User: The target is a putative YdaS/YdaT antitoxin from Gilliamella.

Target sequence: MKKKNQAIKKVVDFFGGSQVETAKKLNVSKSQVWQWLNNVNSIAIEKAIDIEDKTNGAVKCEDLRPDVNWSVIRSKVV

Starting nanobody, numbered sequentially along the chain: QVKLQQSGGGLVQPGGSLRLSCAASESLFSMTVAGWYRQAPGNQRELVATIFSDGDTYYADSVKGRFTISRDNAKNTVYLQMNNLEPGDTAVYYCNLIGYDDDDRPEQYWGQGTQVTVSS

A model of the two together, with the target as the first chain:
């Protein structure tokens, strides 16, 4: 069964459903957005942070990388 | 073929309330995302609120705590409840739906626009 990455789909939806526009806003290729959406590659931690910033908190790092202990990271960021 | 019909809006005093409605002519059962945008004269259109297909919501910082987006799927209608309106909320408000076809291709649908004017 093909399963889309629901957090990345939400990012794409935030930018109007456009993978091209999402790529522009995040300064990555459309191919990279497609790969994230289809779970071909995992998103890097620094890019998850960039997405939370660029979506003004609509999609959070915890949604994009639930495998990472963000509570430790957030407590170290002043 | 989907058409969006907006209603609500008008002139209110600062501190007043309005509810905007946006009714779709057809049901979009394939993962619809809805939002409200606004455009003041001389400005670019800006996102005000989004309700995602999972029901989660997003609000621009300028409207948090004052505006509430909601959806009634049985009526194919999206609402924006606007409370404690300020002169800075004066704009034409547009609803937006994102639907996906069978090939997972997005289509955006836009309402005709509704003027909201907040003035004493």
């Amino acid at each position: 069964m093909k399963k889309k990455n629901q957090a990345i789909k939400k990012v794409v939806d935030f930018f109007g459903g456009s993978q091209v526009e999402t790529a522009k806003k995040l300064n990555v290729s459309k191919s990279q957005v497609w790969q994230w959406l289809n779970n071909v590659n995992s998103i890097a931690i620094e890019k998850a942070i960039d997405i939370e910033d660029k979506t003004n908190g609509a999609v959070k790092c915890e949604d994009l990388r639930p495998d990472v202990n963000w509570s430790v990271i957030r407590s170290k960021v002043v | 073929q989907v058409k969006l019909q907006q209603s609500g809006g008008g002139l209110v005093q600062p501190g007043g309330s309005l509810r905007l409605s946006c009714a779709a002519s057809e049901s979009l059962f394939s993962m619809t995302v809805a939002g409200w945008y606004r455009q003041a004269p001389g400005n670019q259109r800006e996102l005000v609120a989004t309700i995602f297909s999972d029901g989660d919501t997003y609000y621009a910082d300028s409207v948090k705590g004052r505006f509430t987006i909601s959806r009634d799927n049985a009526k194919n209608t999206v609402y924006l409840q606007m409370n404690n309106l300020e002169p800075g909320d004066t704009a034409v408000y547009y609803c937006n739906l994102i639907g996906y076809d069978d090939d997972d291709r997005p289509e955006q649908y836009w309402g005709q626009g509704t003027q909201v004017t907040v003035s004493s």

Model: All structures and binding outcomes here are computed, not measured.

User: What does D54Y/I98Q do to the nanobody?

Model: It ranks far worse than the starting design, which remains the template. In CDR2, D54 forms a salt bridge with target K10, while I98 in CDR3 rests against target G16. The mutations remove that charge and make a hydrophobic contact polar. Either could explain why the variant cannot be placed reliably on the target.

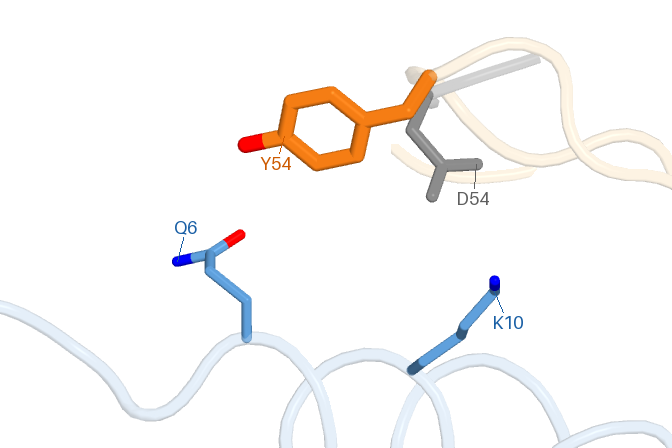
D54Y overlaid on the template's pose, with the old side chain gray, the new one orange, and target Q6 and K10 blue. Here and below, any dashes link polar atoms that lie close in one sampled model; the description keeps to bonds found in a majority of the models.

User: How about D54W/Y100L?

Model: This also ranks far worse, with no dependable binding mode. Tryptophan cannot pair charges with target K10, and leucine lacks the hydroxyl that lets Y100 in CDR3 hydrogen-bond to target D13.

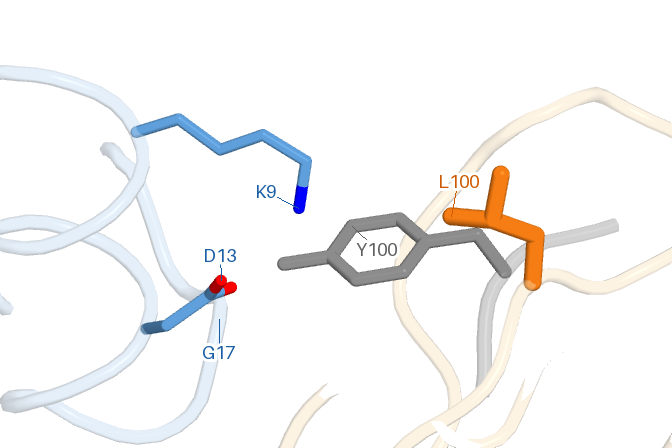
Y100L overlaid on the template's pose, beside target K9, D13 and G17.

User: What happens with Y100S/P106Y?

Model: The ranking is about level, so the template stays. The binder sits differently, however. S100 hydrogen-bonds to the backbone of target G16 instead of to D13, and CDR3 position 106 trades target G17 for F15 and E21. The new contacts may roughly offset the lost ones.

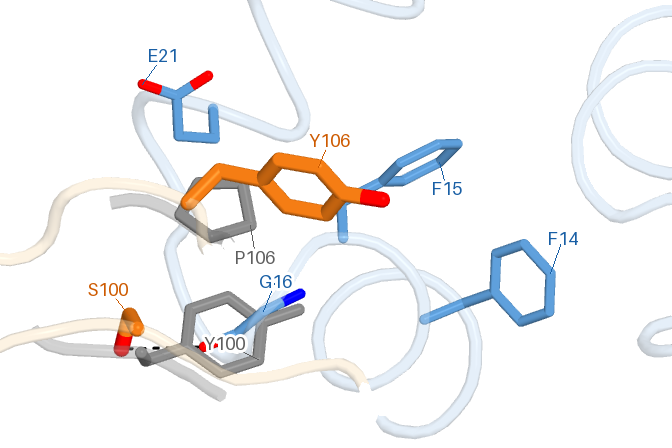
Y100S/P106Y near target F14, F15, G16 and E21, with the old binder overlaid on the new pose.

User: And Y100S/R105Y/P106R/E107K, all in CDR3?

Model: That ranks worse. In a shifted pose, S100 has no stable contact, and positions 105 and 107 still have none. R106 keeps the contact with target G17 and forms a salt bridge with D13, but lies near the target's positive K9. Binder D104 gains a salt bridge with target K30, while binder D56 loses its packing against K10. Repulsion and lost contacts may outweigh the new charge pairs.

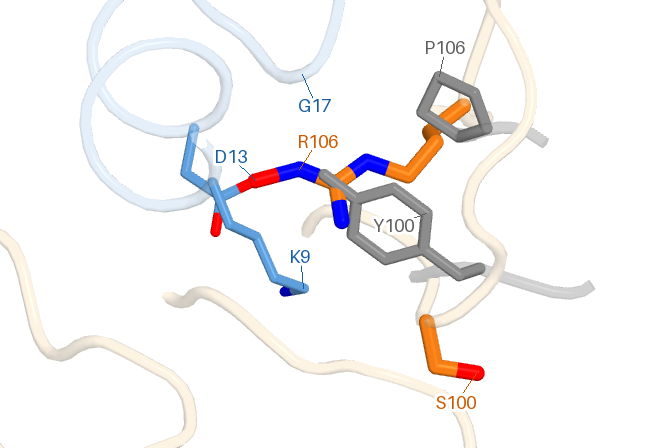
Y100S/P106R with target K9, D13 and G17.

User: What does F52W/D56Q give?

Model: A far worse ranking, and an uncertain placement. In the template's CDR2, F52 lies against target K10, D13 and F14, and D56 supplies a second salt bridge to K10. The larger ring may fit poorly, or the neutral glutamine may hold the lysine less well.

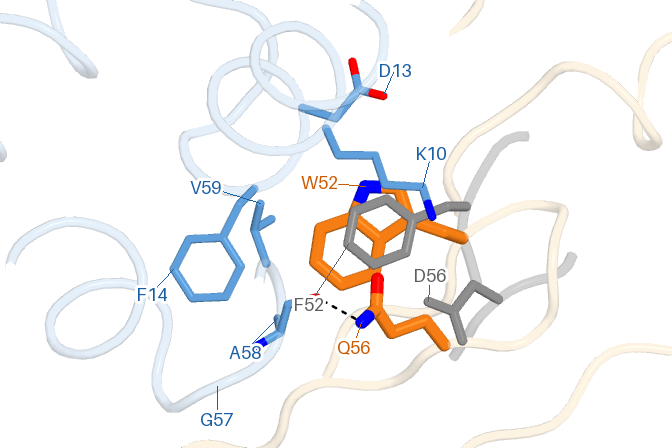
F52W/D56Q with target residues including K10, D13 and F14.

User: How does V33H/D56Y/Y100N/P106S fare?

Model: It ranks far worse. The step alters two contacts with target D13, from V33 in CDR1 and from Y100, along with D56's salt bridge to target K10 and P106's contact with G17. No convincing pose emerges, and the blame cannot be divided among the mutations.

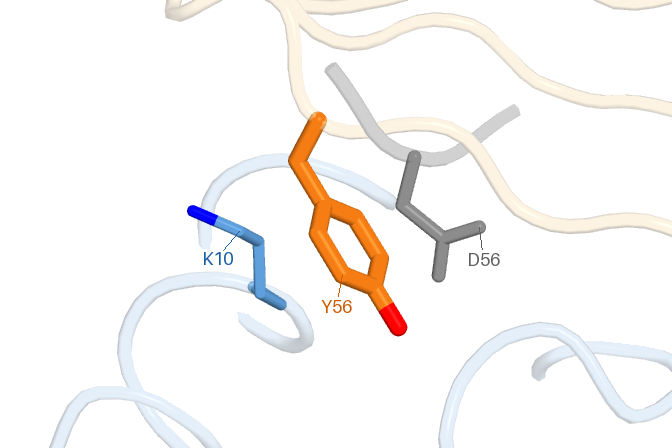
D56Y beside target K10.

User: What about F52D/D54Y/D56Y/Y58Q in CDR2?

Model: The variant ranks far worse and has no reliable pose. Both acids that pair with target K10 are gone, as are the F52 ring and the Y58 ring, which covers target F14, N56 and A58. A new aspartate at 52 apparently cannot make up for all this.

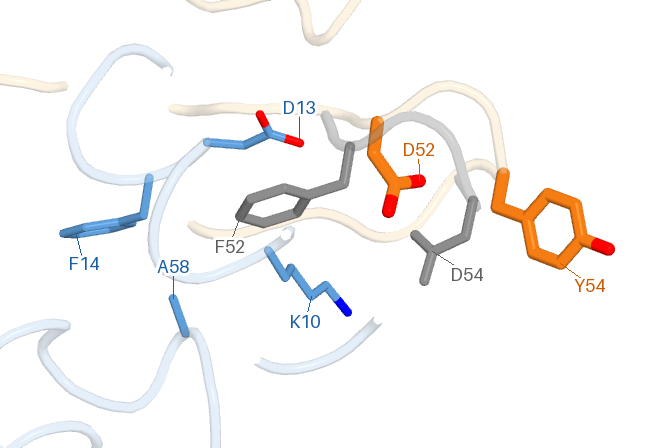
F52D/D54Y overlaid on the template's pose, near target K10, D13, F14 and A58.

User: What comes of T32S/V33A/A34E/E107Y?

Model: It ranks worse, despite some added contacts. In CDR1, S32 gains hydrogen bonds to target K9 and D13, and A33 still touches D13. Binder I98 and Y100 gain packing against target D13 and K9, but F52 loses target F14 and D56 stops packing against K10. Positions 34 and 107 have no lasting contact before or after. Position 34 usually faces a nanobody's core, so a charge there may be costly.

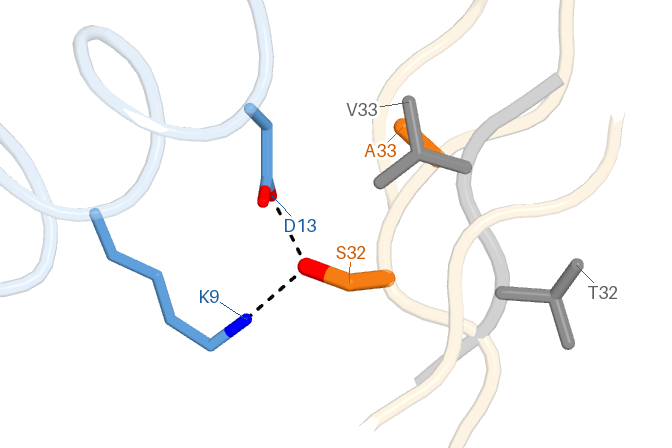
T32S/V33A with target K9 and D13.

User: And D54S/Y58L?

Model: This pair ranks far worse, leaving the binder's position unresolved. Serine gives up the salt bridge to target K10. Leucine is hydrophobic, but lacks Y58's flat ring against target F14 and its hydrogen bond to target N56. Either loss could matter.

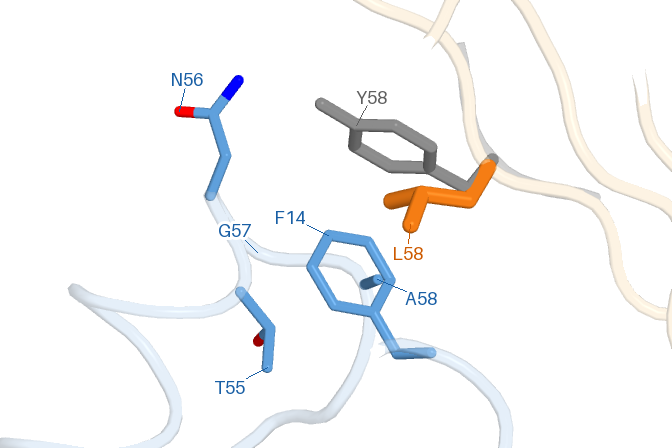
Y58L overlaid on the template's pose, near target F14, N56 and A58.

User: What is the result of V33I/Y58F/I98Y/D104H?

Model: It ranks far worse, with no trustworthy pose, even though both CDR2 acids at target K10 remain. Y58F removes the hydroxyl near target N56, and V33I and I98Y add bulk against target D13 and G16, possibly crowding them. D104 in CDR3 only grazes target K4 in the template.

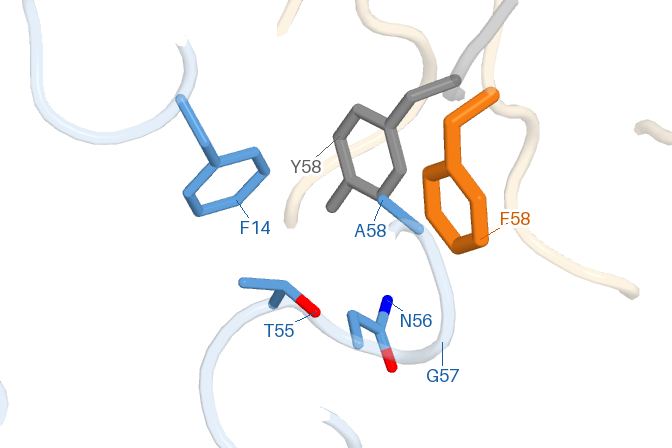
Y58F near target F14, N56 and A58.

User: How does T32S/A34M do?

Model: It ranks better and becomes the template. Neither CDR1 position holds a contact with the target before or after, so their own contacts do not explain the gain. Elsewhere, binder I98 now packs against target D13, and Y100 against K9 and D13. The mutations may act indirectly, by changing how the loops sit.

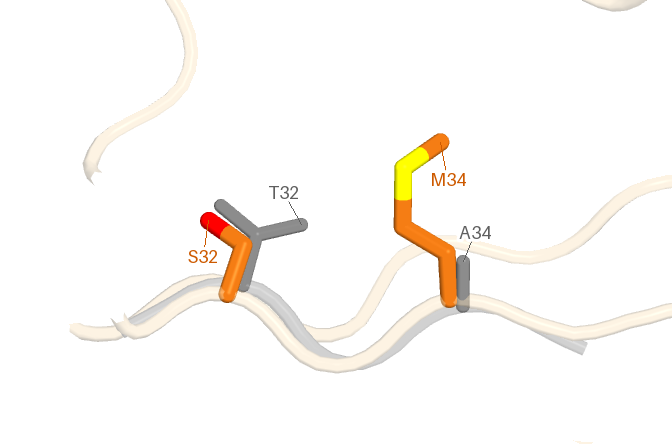
T32S/A34M, with no target residue near enough to be drawn.

User: On that template, what does M34H/Y100S do?

Model: It ranks far worse, and no clear binding mode is predicted. Serine removes the ring lying against target K9 and D13, and is probably too short to keep the hydrogen bond to D13. Histidine may also suit the probably inward-facing position 34 poorly.

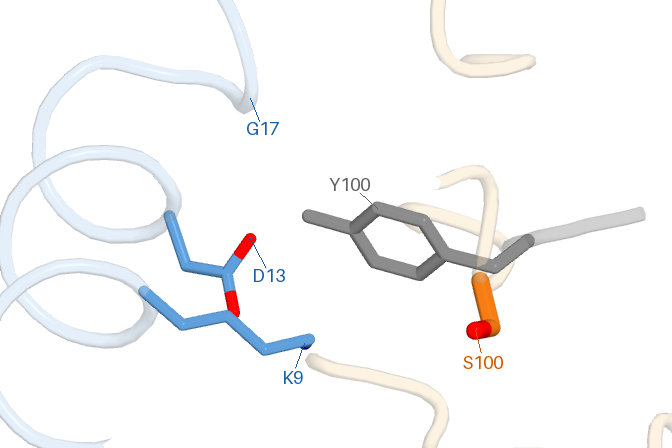
Y100S overlaid on the template's pose, beside target K9, D13 and G17.

User: What about D54E/I98L/D102T/P106E?

Model: The ranking is far worse, and the pose is uncertain. D54E keeps the charge facing target K10 but lengthens its reach, and I98L changes the shape lying on target D13, G16 and G17. P106E puts an acid where proline only brushes G17, while binder D102 has no regular partner to lose. Even the conservative swaps could matter, but none is isolated.

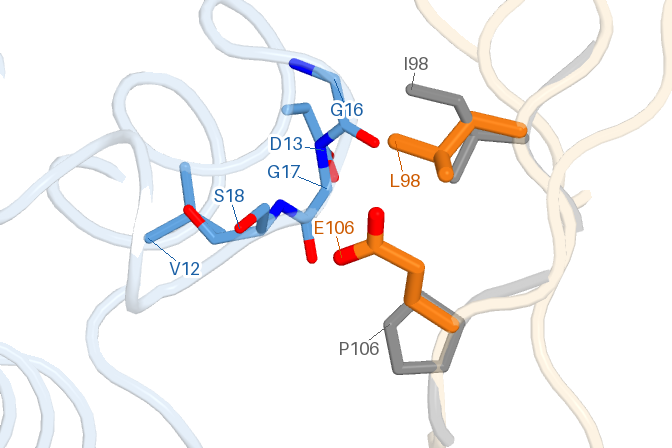
I98L/P106E overlaid on the template's pose, near target D13, G16 and G17.

User: What happens with Y100W/P106G?

Model: It ranks about the same, and the template is unchanged. W100 keeps the tyrosine's contacts with target K9 and D13, including the hydrogen bond, and also reaches V12 and L37. G106 makes a backbone-to-backbone hydrogen bond with target G17, and binder D104 gains a backbone hydrogen bond to Q19. Two losses may cancel these gains: binder F52 leaves target F14, and binder D61 loses a hydrogen bond to target N56.

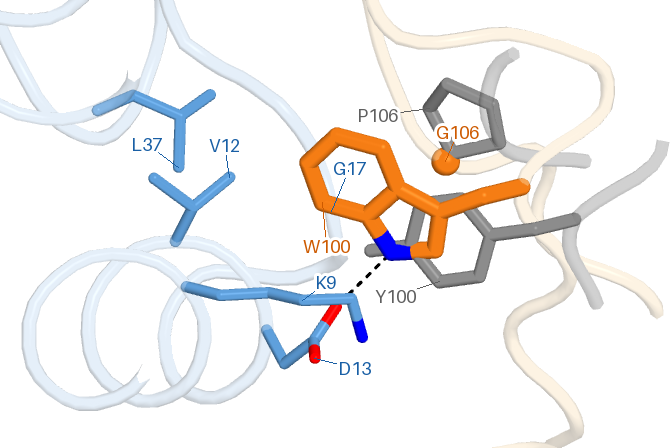
Y100W/P106G with target K9, V12, D13, G17 and L37.

User: And V33A/M34I/Y100W/P106G?

Model: This combination ranks better and is carried forward as the template. W100 again extends to target V12 and L37, and G106 bonds to the backbone of G17. Unlike proline, glycine is flexible and has a backbone NH, which may allow this approach. A33 keeps valine's contact with target D13, and position 34 stays off the interface.

Binder F52 again loses target F14, but S32 gains a hydrogen bond to target D13, D54 packs against K10, and D104 forms a salt bridge with K4. Only V33A/M34I separates this variant from the previous one, so that pair makes the difference here, perhaps by letting the loops settle around the tryptophan.

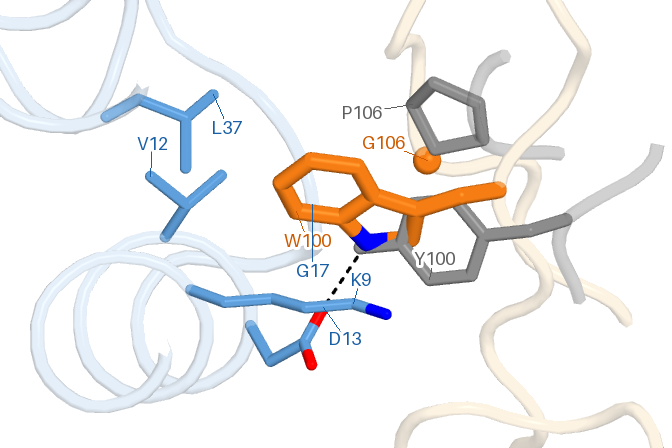
Y100W/P106G in this variant, beside target K9, V12, D13, G17 and L37.

User: How does S32N/W100T/G106Y/Q108D compare?

Model: It ranks far worse, without a credible pose. Threonine cannot span the surface that W100 covers. The other mutations replace residues that hydrogen-bond to the target: S32 to D13, G106 to G17, and Q108 in CDR3 to the backbone of G16. Any of these may contribute.

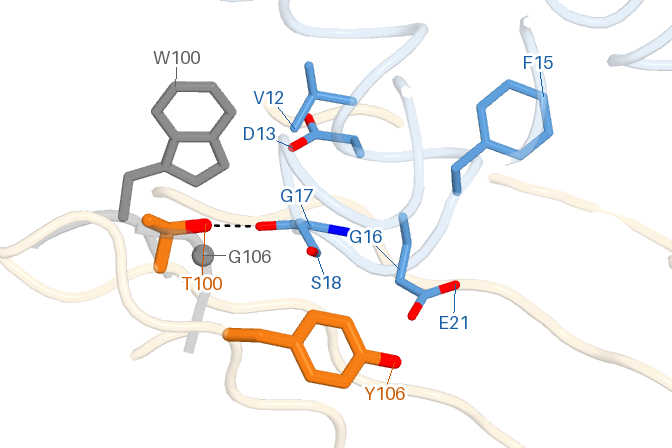
W100T/G106Y with target residues including V12, D13 and G17.

User: What does Y58W/I98R/G106Q/Q108N do?

Model: It ranks far worse, although the binder still docks. W58 touches target F14 and N56 but loses the hydrogen bond and the contact with A58. R98 bonds to the backbone of target D13 while losing G17, and Q106 still bonds to G17. The shorter N108 loses the bond to target G16. Binder D104 trades target K4 and Q19 bonds for packing on K4 and a salt bridge with K9, and D54 stops packing against K10. The new contacts appear not to repay the losses.

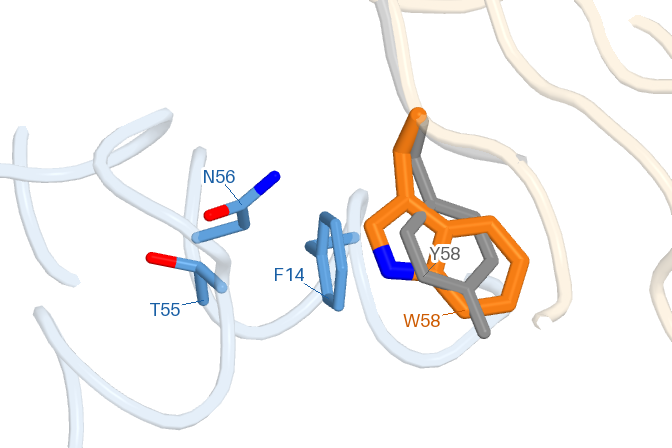
Y58W near target F14, T55 and N56, with the old binder overlaid on the new pose.

User: And S32A/Q108T?

Model: These small changes rank far worse. Alanine lacks the hydroxyl that bonds to target D13, and threonine only skims G16 and G17, apparently too short for glutamine's bond to the G16 backbone. The losses spread: binder G106 loses its bond to target G17, W100 its packing against D13, and D54 its packing against K10. One or both of the original side chains may help seat the whole interface.

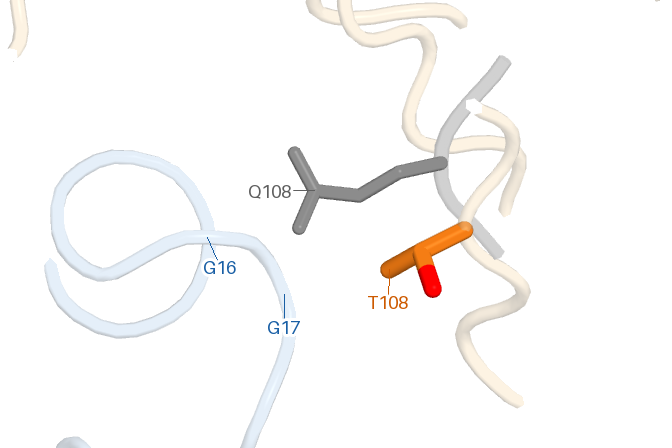
Q108T beside target G16 and G17.

User: Which design comes out best overall?

Model: The one carrying T32S/V33A/A34I/Y100W/P106G relative to the start. It ranks far better than the starting design, and its interface is predicted with moderate confidence.

Final sequence: QVKLQQSGGGLVQPGGSLRLSCAASESLFSMSAIGWYRQAPGNQRELVATIFSDGDTYYADSVKGRFTISRDNAKNTVYLQMNNLEPGDTAVYYCNLIGWDDDDRGEQYWGQGTQVTVSS

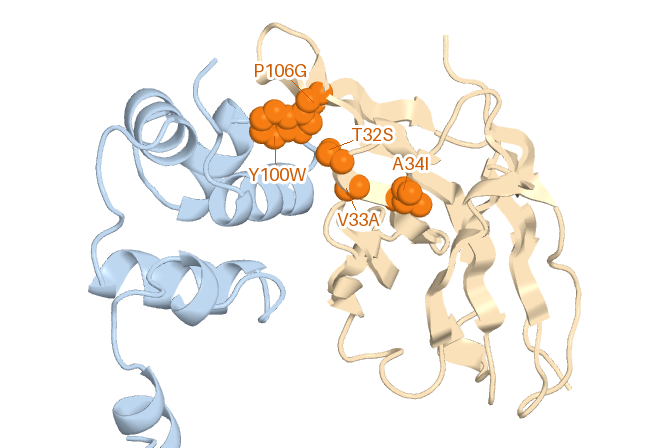
The whole final complex, with the target pale blue, the binder pale orange, and side chains that differ from the start as orange spheres.

User: What does this target want from a binder?

Model: The predictions favor a binder that surrounds the target's helical K10, D13 and F14. That means aspartates at binder positions 54 and 56 for K10, phenylalanine at 52 across K10 and D13, and Y58 with framework L47 against F14. Around target D13, they favor serine at 32 and tryptophan at 100, together with a small residue at 33 and a hydrophobic one at 34. The exposed backbone of target G16 and G17 suits isoleucine at 98 for packing, with glycine at 106 and glutamine at 108 for hydrogen bonds. Binder D104 adds a charge pair with target K4.

The predictions disfavor variants that replace the CDR2 acids or rings, reshape I98, shorten Q108, or put a polar residue at 34. Because every step changes several residues, these preferences are inferred from combinations.